# Fitting a minibinder to a lactococcin 972 family bacteriocin

The surface covered by this binder is a patch of beta strands and loops, where aromatic rings and glycines lie among charged side chains. It belongs to a lactococcin 972 family bacteriocin from Lentilactobacillus. Every structure and binding outcome here is a computer prediction, not a measurement.

Target sequence: MKTRILTATATLALGLEIGLAYTPSTHAATWHRGTPKALRGNWRDSTHKVWFHIRKSEIDMYKSYTPGGKFGQGYNRLKYKYVGHHTYKFKMFDMKYRHYTTDTWRYVNHNLLYHGGLFYRY

Starting binder, 67 residues: DIVSAIIEELREGPPRDVRLRKRRDAPEPRLEIVDSRGTILSFFEIDSEALAREAFARARAYLAARR

Backbone model:
């Protein structure tokens, strides 16, 4: 059993909770493929100069317009884990610079995401 | 302008190529910058098909002259 979150709030109990209940899983912070469902959608910052589309297994980031169009880049090979306090850690492949990177995103609520600044669902 | 931005993106970094994608259902054409394996590194969404064809032709000419 993973995780050993004791408090759980909750759940603790855990699995069929009763049967597995008291072992804190080892840390349910195992890495999962893709992105958390709650974070999926379209997000933009307050200046409207940066936005992302978070999909099941890709994130596209868009920076700005130039006359005639707009520039974007992608991240794939995503993995995430929940690390408590509405916060998710990601590992993902930056397709432009061709290396893995990690990042931390905090899901404040359905319409508000913190990632180095505030992003609003749109 | 978008053509200059594309050429600037192609000028830096490892060897790259371009592909123009148009889909029946897509609202704007997309010029993709790809590596030698065809992996998309970045892309531009271009406001009109005519501009996309021009940008693609000029990007290909730039790459050909560079090589």
């Amino acid at each position: 059993m993973k995780t050993r979150i004791l408090t759980a709030t909750a759940t603790l109990a855990l699995g069929l909770e009763i049967g597995l209940a008291y072992t804190p899983s080892t840390h349910a912070a195992t890495w999962h493929r893709g992105t958390p469902k709650a974070l999926r959608g379209n997000w933009r910052d307050s200046t409207h100069k940066v936005w992302f589309h978070i999909r099941k297994s890709e994130i596209d980031m868009y920076k700005s317009y130039t006359p005639g169009g707009k520039f974007g880049q992608g991240y794939n090979r995503l993995k995430y884990k929940y690390v408590g306090h509405h916060t998710y850690k990601f590992k993902m492949f930056d397709m432009k610079y061709r290396h893995y990177t990690t990042d931390t995103w905090r899901y404040v609520n359905h319409n508000l995401l913190y990632h180095g600044g505030l992003f609003y669902r749109y | 302008d978008i053509v200059s931005a594309i050429i600037e993106e192609l000028r830096e970094g490892p060897p790259r190529d371009v592909r123009l994608r148009k889909r029946r259902d897509a609202p704007e054409p997309r010029l993709e910058i790809v590596d030698s394996r065809g992996t998309i590194l970045s892309f531009f969404e271009i406001d009109s098909e005519a501009l996309a064809r021009e940008a693609f032709a000029r990007a290909r000419a730039y790459l050909a002259a560079r090589r």

The binder's third strand pairs with the target's backbone at K70 and G72. Each trial mutates the template, meaning the best binder so far, and its mutations are kept only if it comes out ahead.

## G13→L

Problem: What does G13→L do in the loop after the first helix?

Solution: It is predicted to be very harmful, leaving no reliable pose. G13 has no lasting target contact, so the loop itself may need glycine's flexibility.

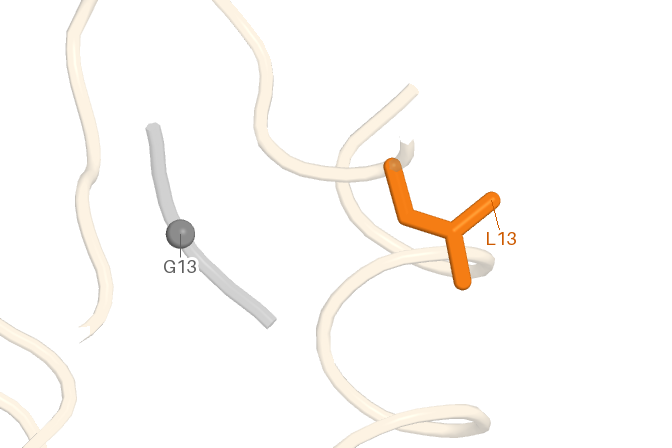
G13→L on the template's pose, with the old side chain gray, the new one orange and no target residue (blue in these close-ups) near enough to draw. Only one of the repeated predictions is pictured each time, with dashes for its possible hydrogen bonds; the description keeps to bonds found in a majority of the models.

## I2→R and F44→H

Problem: How do I2→R in the first helix and F44→H in the third strand fare?

Solution: The pair comes out far behind in the prediction, with uncertain placement. I2 rests on target T66, G68 and G69, and F44 on target F71. Both replacements are more polar, and either could spoil the packing.

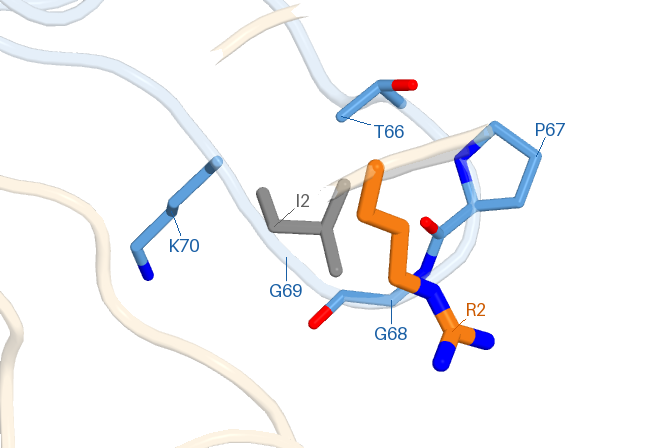
I2→R on the template's pose, beside target T66 through K70.

## I40→Y

Problem: What about I40→Y, in the loop before the third strand?

Solution: This is predicted to be very helpful and becomes the template. Isoleucine touches only target M95. Tyrosine keeps that contact, reaches target K96 and hydrogen-bonds to the target's G74 backbone. A broad ring with a polar tip seems to suit this partly polar spot.

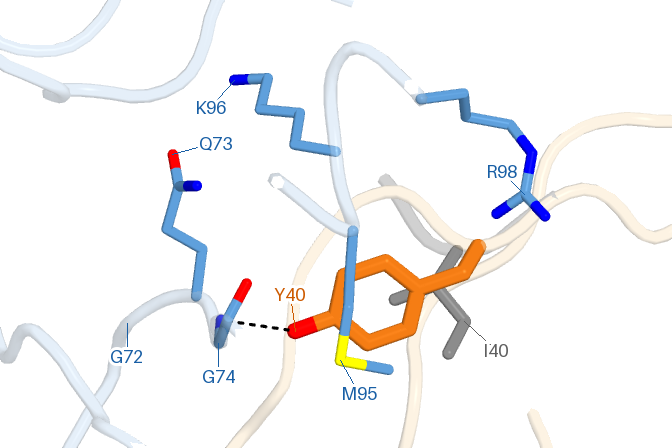
I40→Y near target G74, M95 and K96, with the old binder overlaid on the variant's pose.

## L51→F

Problem: How does the second helix respond to L51→F?

Solution: The variant falls far behind in the prediction. Both side chains touch target G68, but hydrogen bonds from binder D1 to target T66 and binder D25 to target S57 disappear. The bulkier ring may unsettle the wider fit.

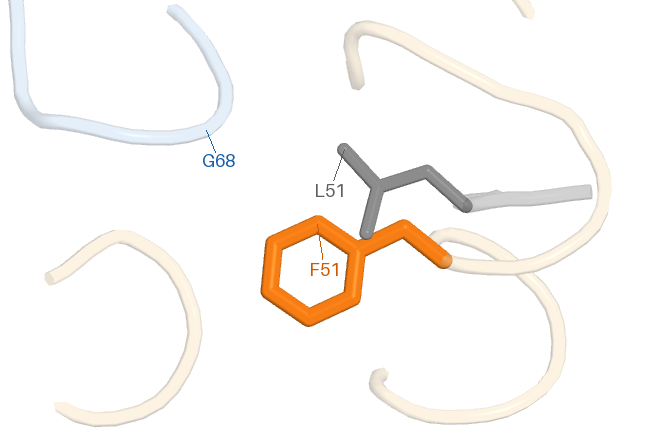
L51→F beside target G68.

## D1→H and F44→M

Problem: What follows from D1→H at the chain's start and F44→M in the third strand?

Solution: Together they are predicted to be very harmful. H1 keeps a backbone hydrogen bond to target T66 and adds contact with target P67. M44 still meets target F71, though binder S42 no longer does. Losing the aromatic pairing may matter, but neither mutation is tested alone.

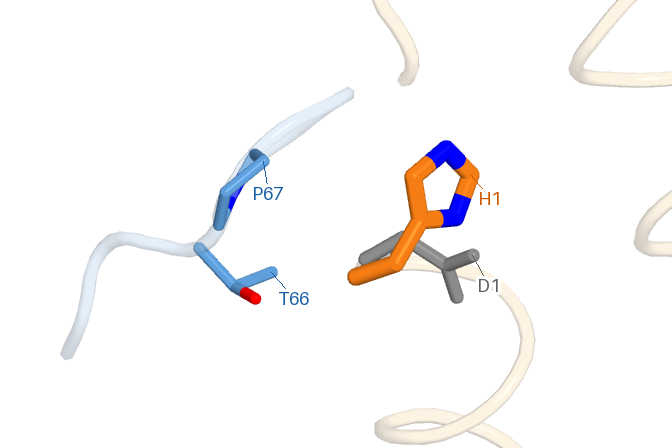
D1→H beside target T66 and P67.

## E45→G

Problem: What happens with E45→G in the third strand?

Solution: The prediction puts it far behind, without a dependable pose. E45 lies against target Y62, hydrogen-bonds to it and forms salt bridges with target R55 and K70. Glycine removes the whole side chain and probably loosens the strand too.

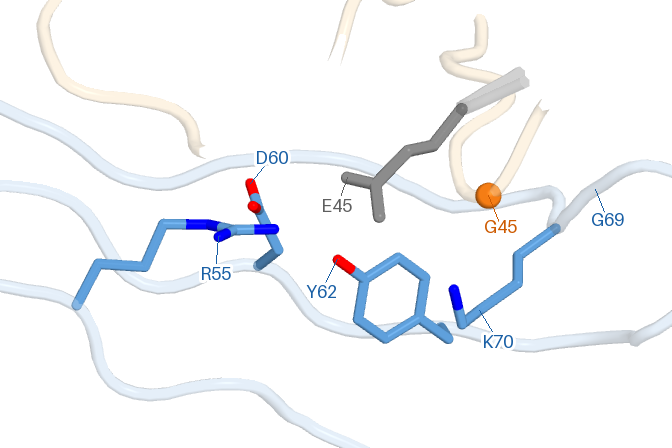
E45→G on the template's pose, near target R55, Y62 and K70.

## F43→W and D47→G

Problem: How do F43→W in the third strand and D47→G just beyond it perform?

Solution: They are predicted to be very harmful, and the binder finds no clear position. F43 nestles among target D60, Y62, G72 and Q73, while D47 makes a backbone hydrogen bond with target G68. Tryptophan may be too large, or glycine too flexible.

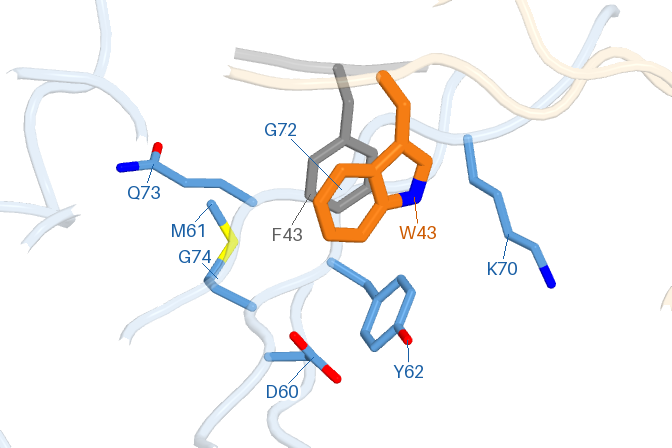
F43→W among target D60, Y62, G72 and Q73.

## E12→D and E28→L

Problem: What comes of E12→D in the first helix and E28→L in a loop?

Solution: This variant comes out behind in the prediction. Position 12 has no stable target contact either way. Leucine cannot keep E28's salt bridge to target R55, and binder D25 lets go of target S57. These polar losses are a plausible cause.

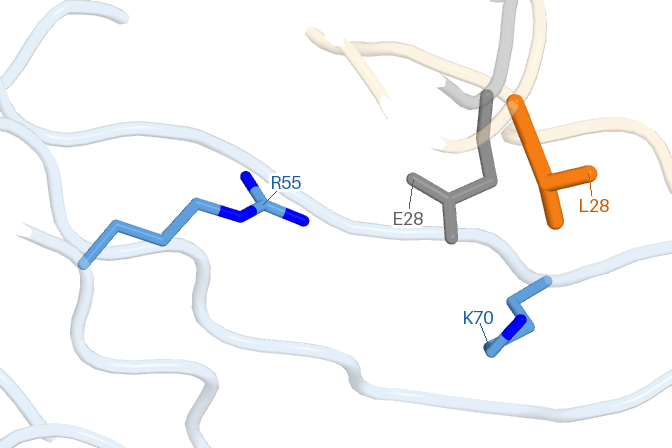
E28→L near target R55 and K70.

## R30→K and E45→Q

Problem: How do R30→K and E45→Q, in the second and third strands, work together?

Solution: The combination is predicted to be very harmful. K30 keeps the salt bridge to target D60 and adds another to target E58. Q45 retains its contacts with target Y62 but loses the bridges to target R55 and K70. This mixed exchange does not readily explain so large a drop.

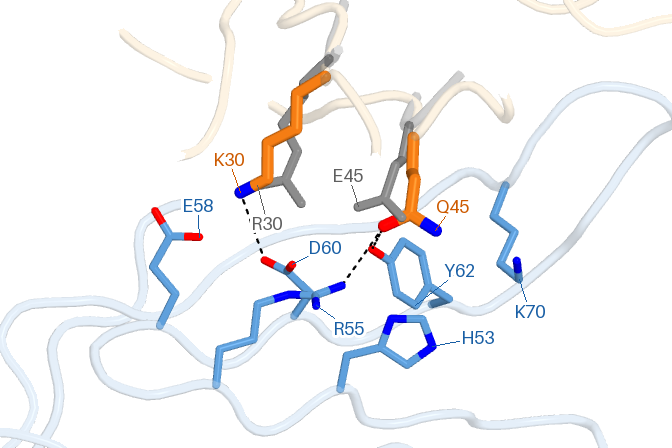
R30→K and E45→Q near target R55, E58, D60, Y62 and K70.

## R16→G

Problem: Does R16→G, in the loop after the first helix, make a difference?

Solution: It comes out behind in the prediction. Neither residue holds a steady target contact, so the interface offers no explanation.

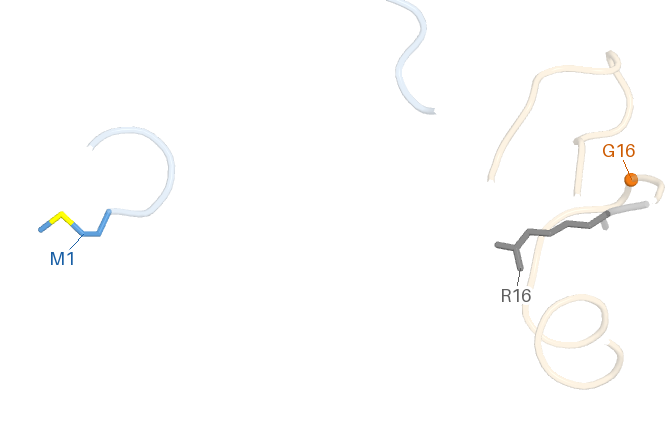
R16→G near target M1.

## E9→R and R30→N

Problem: What do E9→R in the first helix and R30→N in the second strand do?

Solution: They land far behind in the prediction, with no trustworthy pose. In the template, E9 leans on target F71 and R30 pairs with target D60. Reversing one charge and removing the other may upset the electrostatic match.

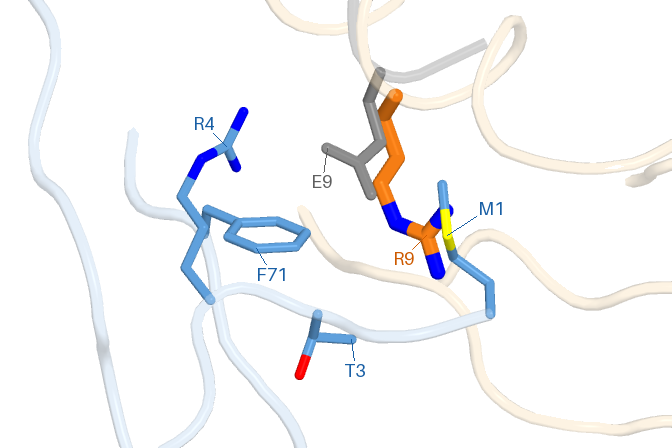
E9→R on the template's pose, near target R4 and F71.

## E45→Q

Problem: How does E45→Q fare alone?

Solution: It is predicted to be harmful, though less so than alongside R30→K. Glutamine still lies on target Y62 but loses the hydrogen bond to it and the salt bridges to target R55 and K70. It may give up polar partners without gaining better packing.

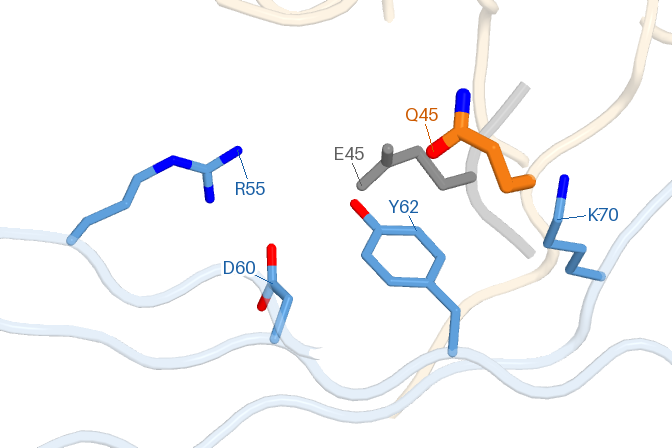
E45→Q among target R55, D60, Y62 and K70.

## L41→Y

Problem: What is the effect of L41→Y in the third strand?

Solution: The mutation is predicted to be very harmful. Leucine only grazes target Q73 and K96, whereas tyrosine presses on K96. The binder shifts, and its D1 and I2 lose their hydrogen bonds to target T66 and P67. The local gain seems to cost a distant anchor.

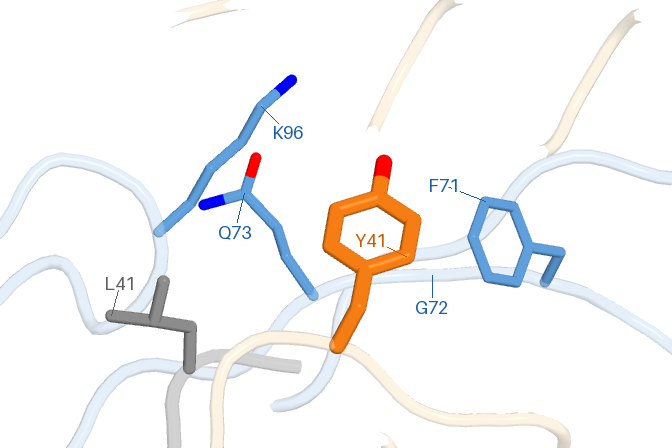
L41→Y near target Q73 and K96, with the old binder overlaid on the variant's pose.

## I2→P and A5→V

Problem: How does the first helix take I2→P and A5→V?

Solution: The pair finishes far behind in the prediction, with its placement unresolved. A5 only brushes target T66, but I2 donates a backbone hydrogen bond near the tip of that loop, at target P67. Proline lacks an amide hydrogen, making it the likelier suspect.

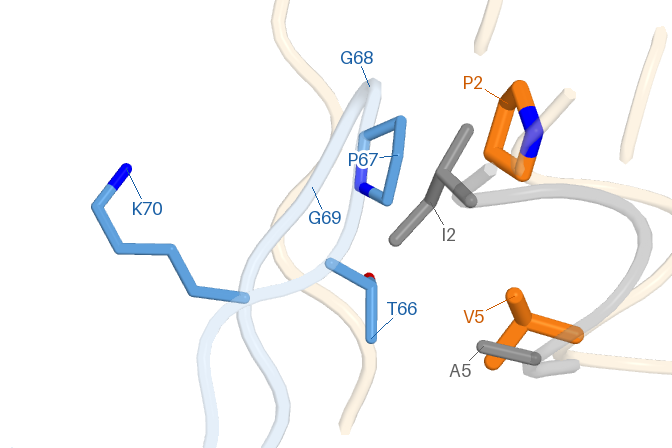
I2→P and A5→V beside target T66 through K70.

## A5→Q and D25→Q

Problem: What about A5→Q in the first helix with D25→Q in a loop?

Solution: These are predicted to be harmful. Q5 gains packing on target T66, but Q25 drops aspartate's hydrogen bonds to target S57, and binder E45 loses its bridge to target R55. The losses may outweigh the gain.

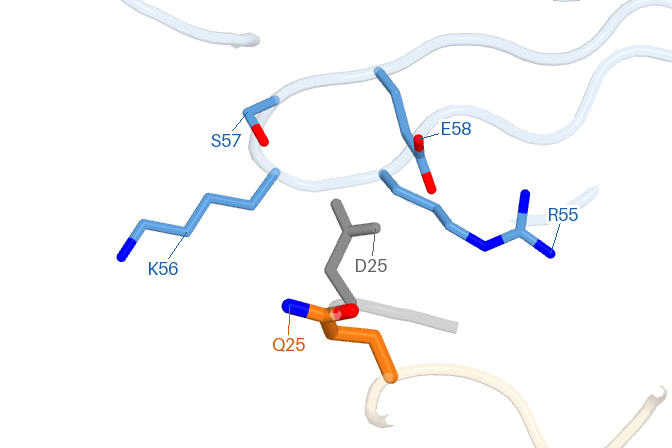
D25→Q near target R55, S57 and E58.

## I2→N

Problem: What does I2→N do at the start of the first helix?

Solution: It comes out far behind in the prediction. Asparagine hydrogen-bonds to target T66 but gives up the packing on target T66, G68 and G69 and the backbone bond to target P67. This loop appears to prefer a branched, nonpolar partner.

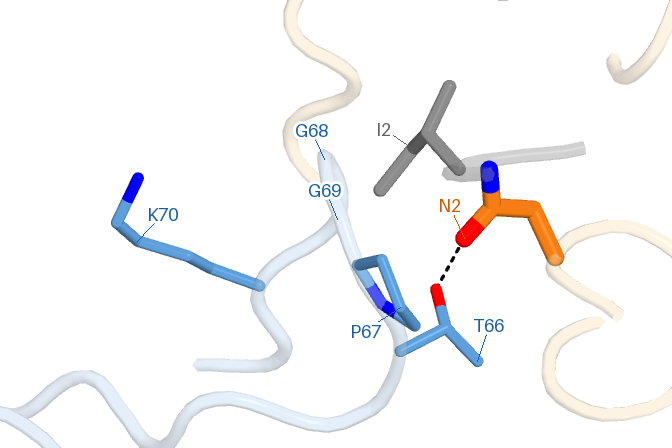
I2→N beside target T66 through K70.

## I46→R

Problem: What happens with I46→R at the end of the third strand?

Solution: The change is predicted to be very harmful, and no convincing pose emerges. I46 makes only glancing contact with target G68 and G69, so it may mainly support the binder's own fold.

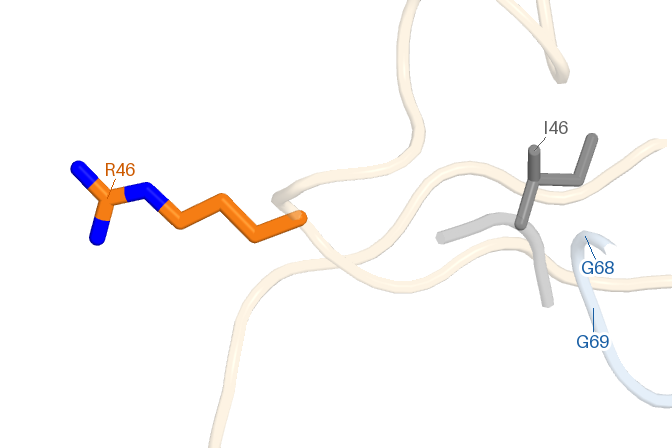
I46→R on the template's pose, beside target G68 and G69.

## T39→I and E45→L

Problem: How do T39→I in a loop and E45→L in the third strand fare?

Solution: They come out ahead in the prediction and join I40→Y in the template. L45 gives up glutamate's salt bridges but keeps the packing on target Y62 and the backbone pairing with target K70. It also removes a negative charge beside target D60.

The pose shifts. Where T39 hardly reached target R98, I39 hydrogen-bonds to it through the backbone, and binder E9 and D35 form salt bridges with target K96 and R98, respectively. Neither mutation can be credited alone, but position 45 evidently need not be charged in this setting.

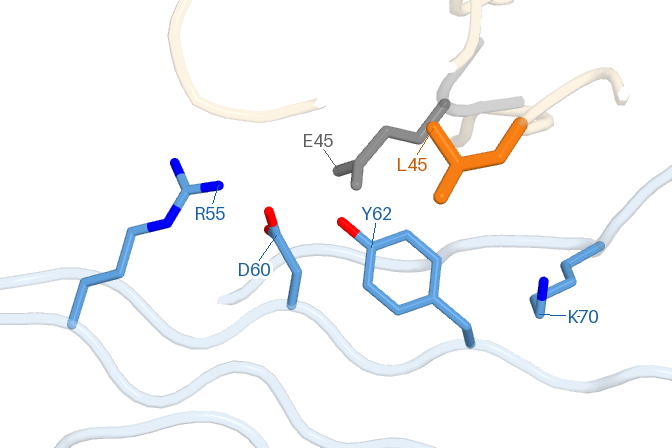
E45→L among target R55, D60, Y62 and K70.

## The resulting binder

The best design carries T39→I, I40→Y and E45→L. It comes out far ahead of the start in the prediction, with a confidently modelled interface.

Final sequence: DIVSAIIEELREGPPRDVRLRKRRDAPEPRLEIVDSRGIYLSFFLIDSEALAREAFARARAYLAARR

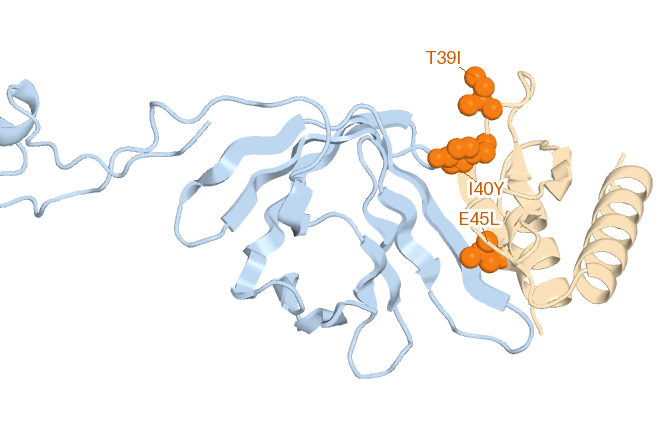
The final complex, with the target pale blue, the binder pale orange and the mutated side chains as orange spheres.

## What this target wants

The predictions favor a binder strand paired with target K70, G72 and K96. Along it, they favor phenylalanine at 43 near target Y62 and at 44 on target F71, although those positions were changed only in pairs. Position 45 needs a side chain against target Y62, with leucine doing well alongside I39. Tyrosine at 40, against target G74 and M95, is the clearest single gain.

The target's T66–G69 loop favors nonpolar I2 and L51, plus backbone bonds from binder D1, I2 and D47. Around the edge, binder E9, D25 and D35 meet the target's positive charges, while binder R23 and R30 meet its negative ones.

The predictions disfavor aromatic bulk at binder positions 41 and 51, a polar residue at 2, and glycine or glutamine at 45. They also favor keeping binder G13, R16 and I46, even though these have little or no contact with the target.